# Substitutions in a minibinder against a Bacteroidota tetratricopeptide repeat protein

The target was a tetratricopeptide repeat protein from Bacteroidota.

Target sequence: MKTYEEFLDTIKQSTPPKELSTHLLALWYDANNDWDKAHKYVDGPTDPTSHWIHAYLHRKEGDMANADYWYKRADKVRPDISLDEEWALIAKKLISLTR

Starting binder sequence: SEEDMKALKSLLKQAKAAIKSMRANGPTKESLMAAGVILRKAKSLAKGSKLEAEYKRLHKQYLALKALGVAQGIPL

In silico complex, binder last:
């Protein structure tokens, strides 16, 4: 995945591109309103980015206690920005790392 | 609609039963995830309905059970 805009275009597809990382797959399923499948991609891994997405998903469902647990593990605090802005922030960071 | 209200009542009944079972037997990852699916389905049907307050009460009870599971070491 080369650009954020290219990733956004994939959200319109019925299935995710095969080349997406597990992090991008979690964001793809979240954008397609499948919270449970998005959560599954981040529920096992121990890296800080998986913890960040995990925290975001719990913030989205209104579980602030669990969200704060995972934000802490990602070395972050729960942000004041909107859920959509946080999703975009995570996606842009992930795509910049694959250049 | 009458169909939406019937579906919502069924989902809330299932959520109540799941919460009752988890309180009696302790939450598991599986029971918390299953209850989460039920409540996410109920959320859109409950918005603006006569049963929205009941949905919100059950959702809070569910979140308390999740907090208990996390404190007991269940990864959620």

However plausible they look, the structures and binding effects below were all computed, and none was measured.

## Round 1: R40A

With R40A, in helix 2, the binder's predicted hold on the target was weaker. Arg40 had rested against target Trp35 and formed salt bridges with Asp36 and Glu61. Alanine offered neither reach nor charge, and the variant had no reliable binding pose. The starting design remained the incumbent.

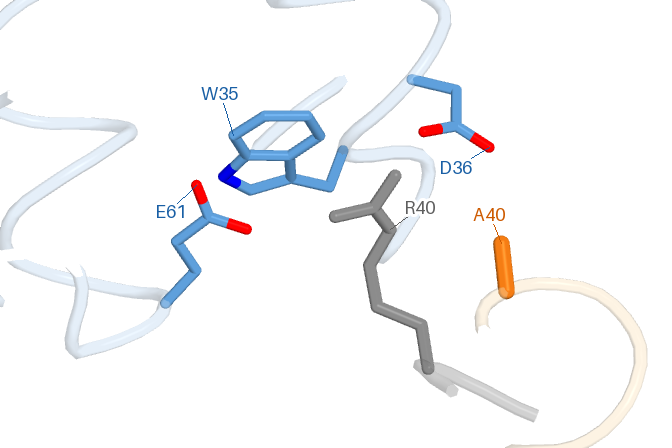
R40A beside target Trp35, Asp36 and Glu61, with the old side chain gray, the new one orange and target residues blue. Throughout, dashed lines are the polar contacts of just the one model drawn; some don't hold up in repeat predictions, and the text doesn't count them.

## Round 2: R40M

Benchmarked against the incumbent, R40M ranked about equally for predicted binding and was not kept. Methionine gave up the salt bridges but lay against target Trp35, Lys60 and Glu61, while binder Met33, Lys43 and His59 picked up contacts. A long, flexible side chain could apparently do without the charge, perhaps helped by those additions.

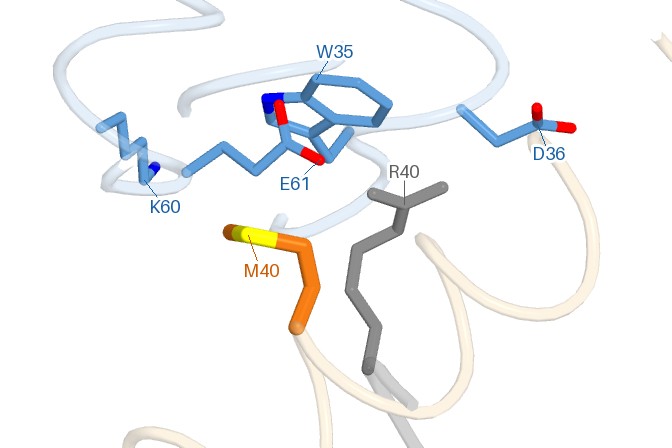
R40M with target Trp35, Asp36, Lys60 and Glu61.

## Round 3: A34E

For A34E, in helix 2, the model returned essentially unaltered binding. Neither residue made steady contact with the target, which probably explained the indifference, although binder Lys66 lost its hydrogen bond to target His58. Ala34 stayed.

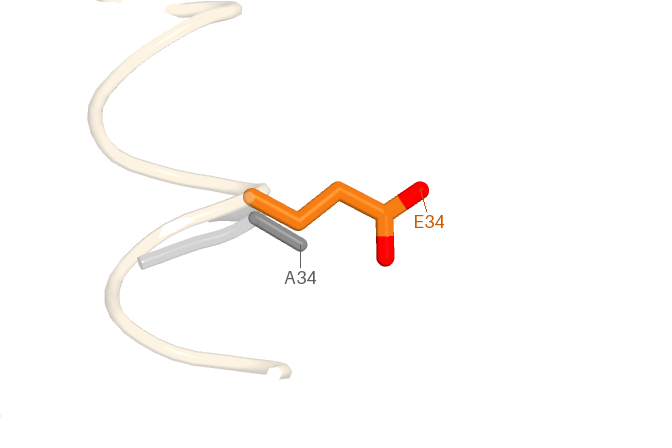
A34E, with no target residue near enough to draw.

## Round 4: Y62W

In the Y62W variant, the binder's computed hold was stronger. Tyr62, in helix 3, had made no lasting contact, whereas the larger tryptophan ring reached target Glu61. That packing may have outweighed the loss of the hydrogen bond from binder Lys66 to target His58. This variant became the incumbent.

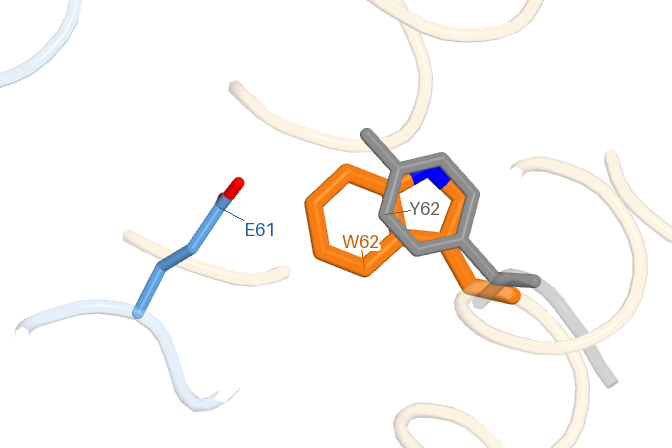
Y62W next to target Glu61.

## Round 5: M33R

Set against the incumbent, M33R ranked far higher for predicted binding and was carried forward. Met33, in helix 2, had only grazed target Asp36 and His39. Arginine formed a salt bridge with target Asp43, taking over from binder Lys29.

In helix 3, binder Leu63, Lys66 and Val70 gained packing against target Gly62, Asp63 and Ala65, respectively, while binder His59 and Leu76 lost hydrogen bonds. Since one salt bridge replaced another, the benefit may have come partly from this wider adjustment.

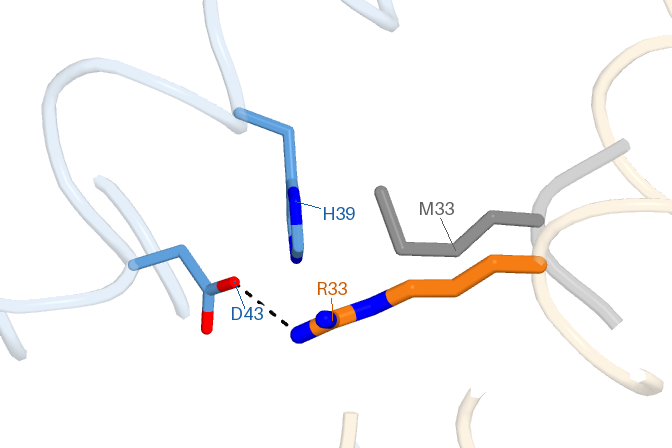
M33R with target His39 and Asp43.

## Round 6: L63Y

The model's verdict on L63Y was severely impaired binding. Leu63, in helix 3, had nestled against the target loop at Gly62 and Asp63. With tyrosine, no dependable pose emerged, suggesting that the ring was too large to sit so near the loop's backbone. Leucine was retained.

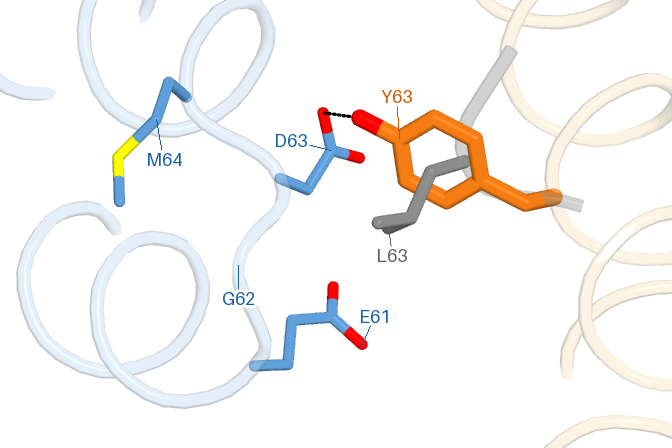
L63Y alongside target Glu61, Gly62, Asp63 and Met64.

## Round 7: K66Y

K66Y, also in helix 3, left the predicted hold much weaker and was dropped. Lys66 had formed salt bridges with target Glu61 and Asp63 and leaned on the latter. The variant could not be placed with confidence. Either lost charge or added bulk could have been responsible, and this round alone could not separate them.

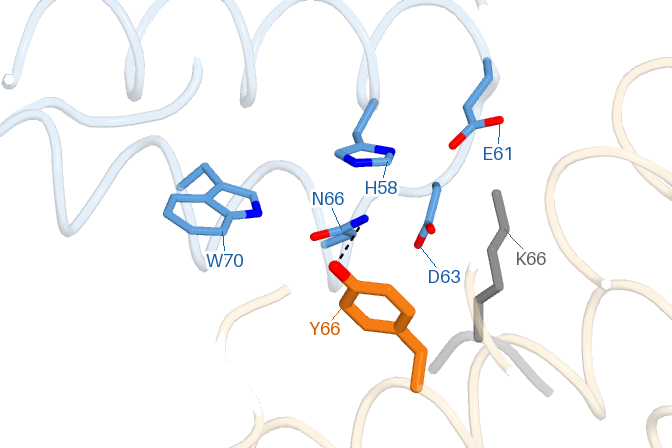
K66Y among target His58, Glu61, Asp63, Asn66 and Trp70.

## Round 8: P75I

Compared with the incumbent, P75I ranked far lower for computed binding and was discarded. Pro75, in the binder's terminal loop, had packed against target Tyr69 and Trp70, but isoleucine merely brushed Trp70. Binder Leu76 rearranged its backbone hydrogen bonds, and binder Val70 lost contact with target Ala65 and Asn66. Proline sits well on aromatic rings and restricts the backbone, so it probably supplied both fit and shape.

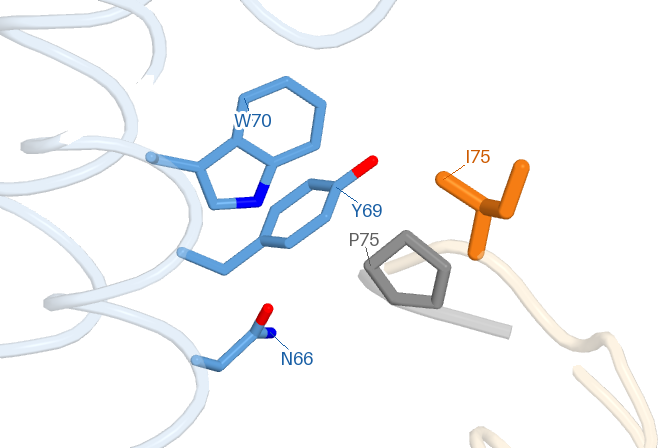
P75I near target Asn66, Tyr69 and Trp70.

## Round 9: V37A

Modelling V37A, in helix 2, gave sharply impaired binding, so Val37 stayed. Both residues only skimmed target Asp36, so the local contacts did not explain the drop. Farther away, binder Val70 and Pro75 lost some packing, hinting that valine helped to seat the binder as a whole.

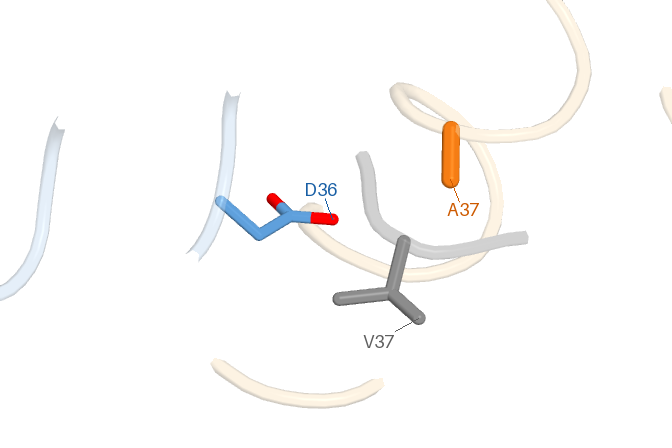
V37A beside target Asp36.

## Round 10: A67Y

In the A67Y variant, the modelled hold was far weaker. Ala67, in helix 3, had lightly touched target Ala65. Tyrosine packed against target Asp63 and hydrogen-bonded to it, but the pose shifted: binder Arg33 switched from target Asp43 to Asp36, and binder Leu63 and Lys66 lost packing. Making room for the ring seemingly cost more than the new contacts returned, and the incumbent stood.

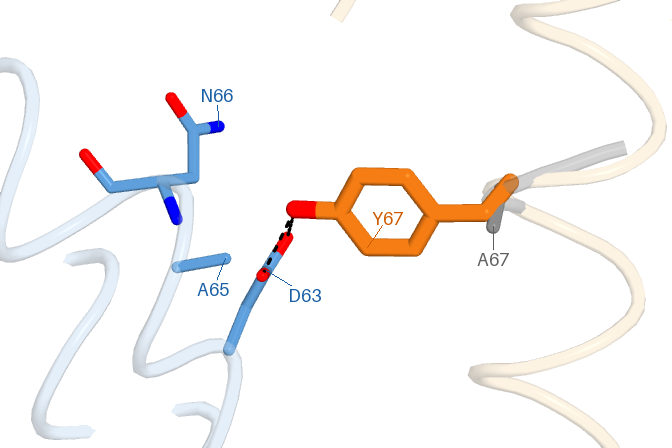
A67Y with target Asp63, Ala65 and Asn66, the old binder overlaid on the new pose.

## Round 11: V70W

Against the incumbent, V70W placed far lower for predicted binding and was rejected. Val70, in helix 3, had fitted against target Ala65, Asn66 and Tyr69. Tryptophan lost the Tyr69 contact, as did binder Pro75, and the salt bridge from binder Arg33 to target Asp43 disappeared. The large ring may have propped the surfaces apart.

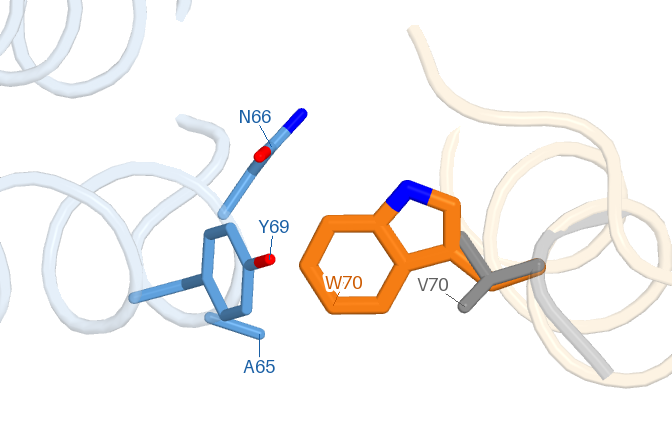
V70W with target Ala65, Asn66 and Tyr69, the old binder overlaid on the new pose.

## Round 12: A67M

For A67M, the model reported greatly impaired binding. Where alanine had just reached target Ala65, methionine left the binder without a trustworthy pose. Even a flexible side chain appeared too large here, and Ala67 remained.

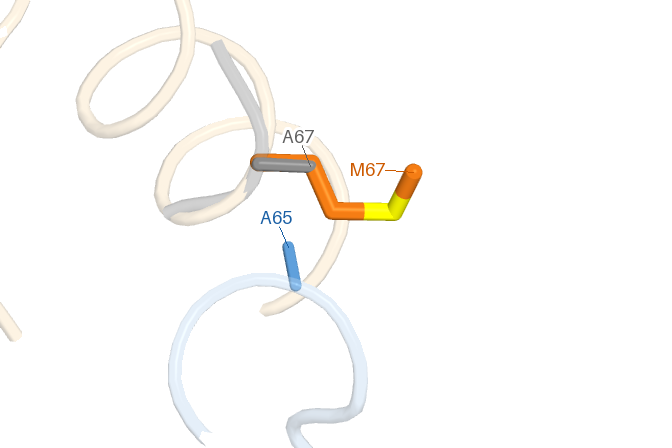
A67M near target Ala65, with the variant superimposed on the earlier design's pose.

## Round 13: A67F

With A67F, the expected hold on the target was much weaker, and the incumbent was unchanged. Alanine's light touch on target Ala65 gave way to a complex with no reliable arrangement. Together with tyrosine and methionine, phenylalanine pointed to a lack of space at binder position 67.

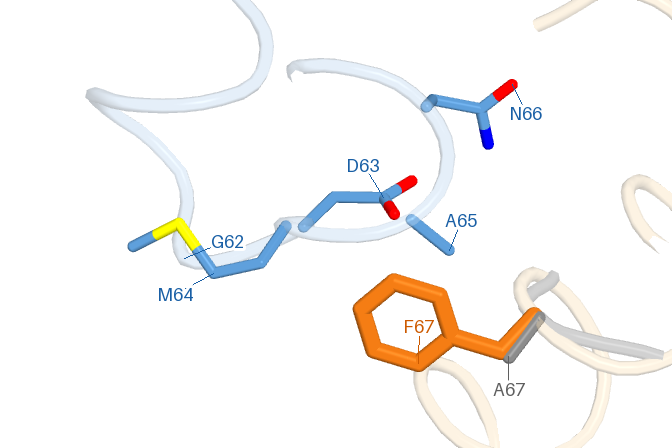
A67F with target Gly62 through Asn66, the variant superimposed on the earlier design's pose.

## Round 14: K66A

Benchmarked against the incumbent, K66A ranked far higher for predicted binding and replaced it. Alanine surrendered the salt bridges to target Glu61 and Asp63 and made only glancing contact with Asp63 and Asn66. However, binder His59 regained a hydrogen bond to the backbone of target Glu61, binder Trp62 gained packing on target Asp63, and the backbone of binder Leu76 bonded to target His58 again.

Salt bridges can yield little once their charges are stripped of water, and a small residue may have let the neighbors settle closer. In that light, the trouble with K66Y was more likely bulk than lost charge.

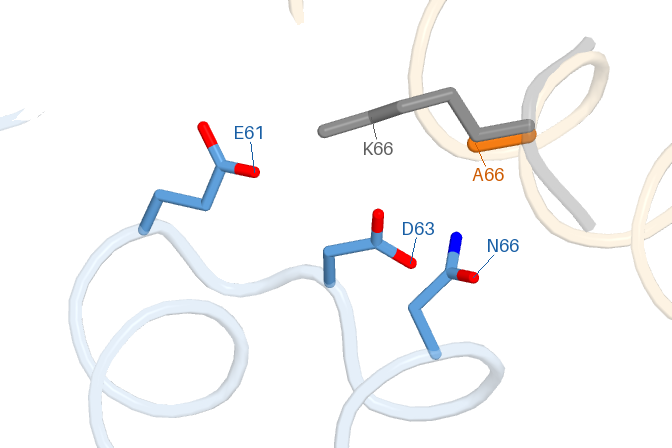
K66A with target Glu61, Asp63 and Asn66.

## Round 15: L63V

The model showed roughly unaltered binding for L63V, which was not adopted. The shorter valine only grazed target Gly62 and Asp63, where leucine had packed. This position seemed to tolerate a smaller aliphatic residue much more readily than tyrosine.

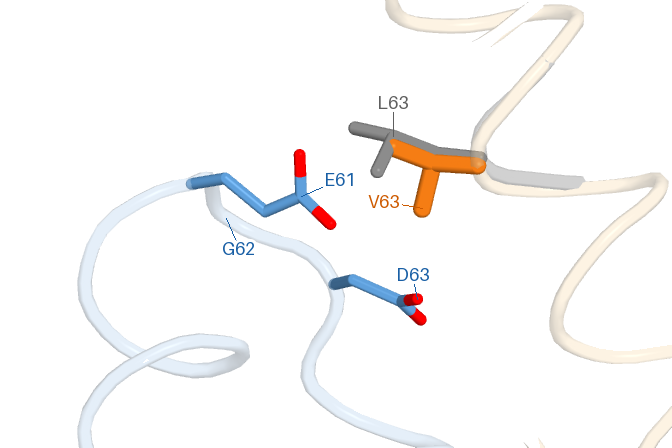
L63V beside target Glu61, Gly62 and Asp63.

## Round 16: V70R

In the V70R variant, the computed hold was far weaker, so valine stayed. Its packing against target Ala65, Asn66 and Tyr69 gave way to an uncertain pose. As tryptophan had also fared badly, this patch appeared to prefer a compact, nonpolar partner.

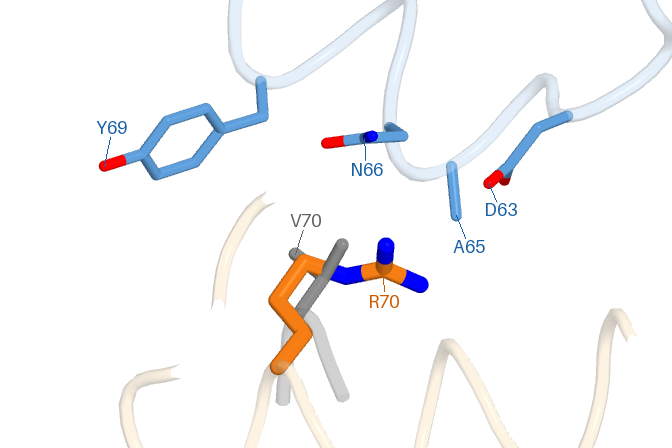
V70R among target Asp63, Ala65, Asn66 and Tyr69.

## Round 17: R40Y

Relative to the incumbent, R40Y ranked far lower for modelled binding and was set aside. Tyrosine lay against target Trp35 and Glu61 but could not form arginine's salt bridges, and binder Leu63 lost its packing on target Gly62. Methionine had managed without charge in an earlier background, so the rigid ring's shape was plausibly part of the problem.

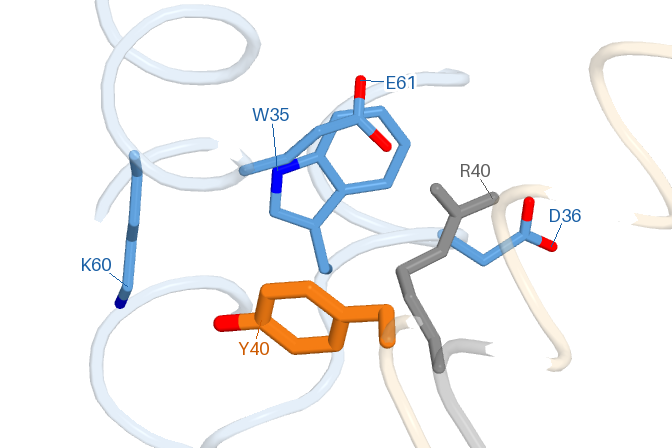
R40Y with target Trp35, Asp36, Lys60 and Glu61.

## Round 18: R33S

Model output for R33S indicated about the same binding, and Arg33 was retained. Serine had no steady target contact, but binder Lys29 resumed the salt bridge with target Asp43, probably compensating. Lys29 had also made that bridge alongside Met33, so the gain in round 5 may have owed something to removing methionine, though the backgrounds differed.

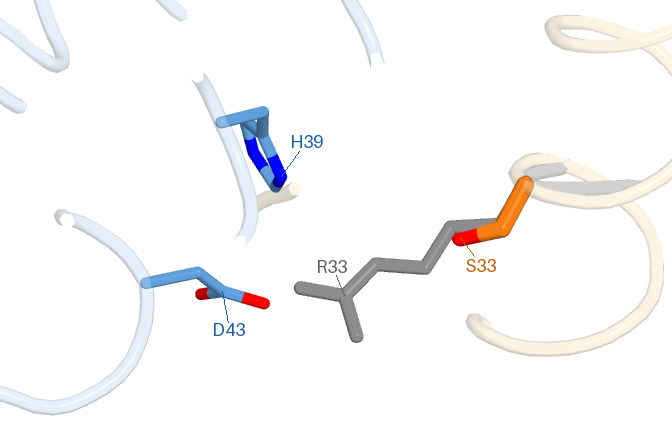
R33S near target His39 and Asp43.

## Round 19: W62Y

With the reversion W62Y, the predicted hold was essentially unchanged, and the incumbent kept Trp62. Tryptophan had packed against target Glu61 and Asp63, whereas tyrosine scarcely reached Glu61. The contacts did not explain why this cost so little, but the substitutions adopted since round 4 may have made the larger ring less important.

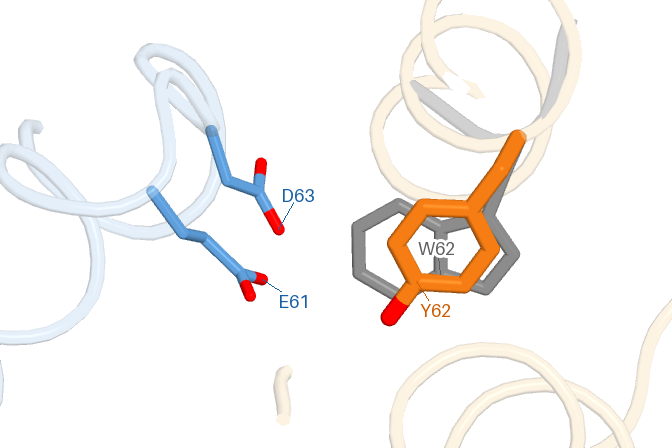
W62Y beside target Glu61 and Asp63.

## The final design and what the target wants

The best design came from round 14 and carried M33R, Y62W and K66A. It ranked far above the start for predicted binding, with a confidently modelled interface.

Final sequence: SEEDMKALKSLLKQAKAAIKSMRANGPTKESLRAAGVILRKAKSLAKGSKLEAEYKRLHKQWLALAALGVAQGIPL

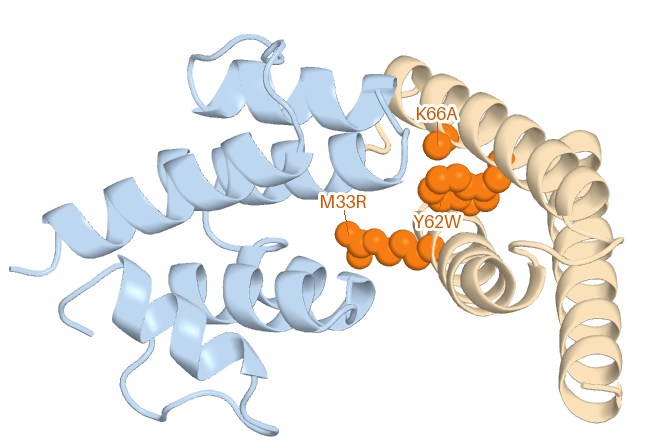
The whole final complex, with the target pale blue, the binder pale orange and side chains that differ from the start as orange spheres.

On binder helix 2, the predictions favored a long, flexible residue at position 40 against target Trp35 and Glu61, with arginine also bridging to Asp36. They favored keeping Val37, and the better designs offered target Asp43 a positive partner, either Arg33 or Lys29.

On helix 3, they favored a close fit along the target from Glu61 to Tyr69: alanine at binder positions 66 and 67, leucine or valine at 63, and valine at 70. Binder His59 bonded to the target backbone, and either tryptophan or tyrosine ultimately served at 62. In the tail, they favored Pro75 against target Tyr69 and Trp70, with the Leu76 backbone bonding to target His54, His58, Asn66 and Trp70.

The predictions argued against aromatic rings at binder positions 40, 63, 66, 67 and 70, methionine at 67, arginine at 70, isoleucine at 75, and alanine at 37 or 40. Near the target's Gly62 and Asp63 loop, leaving room appeared to matter more than pairing every charge.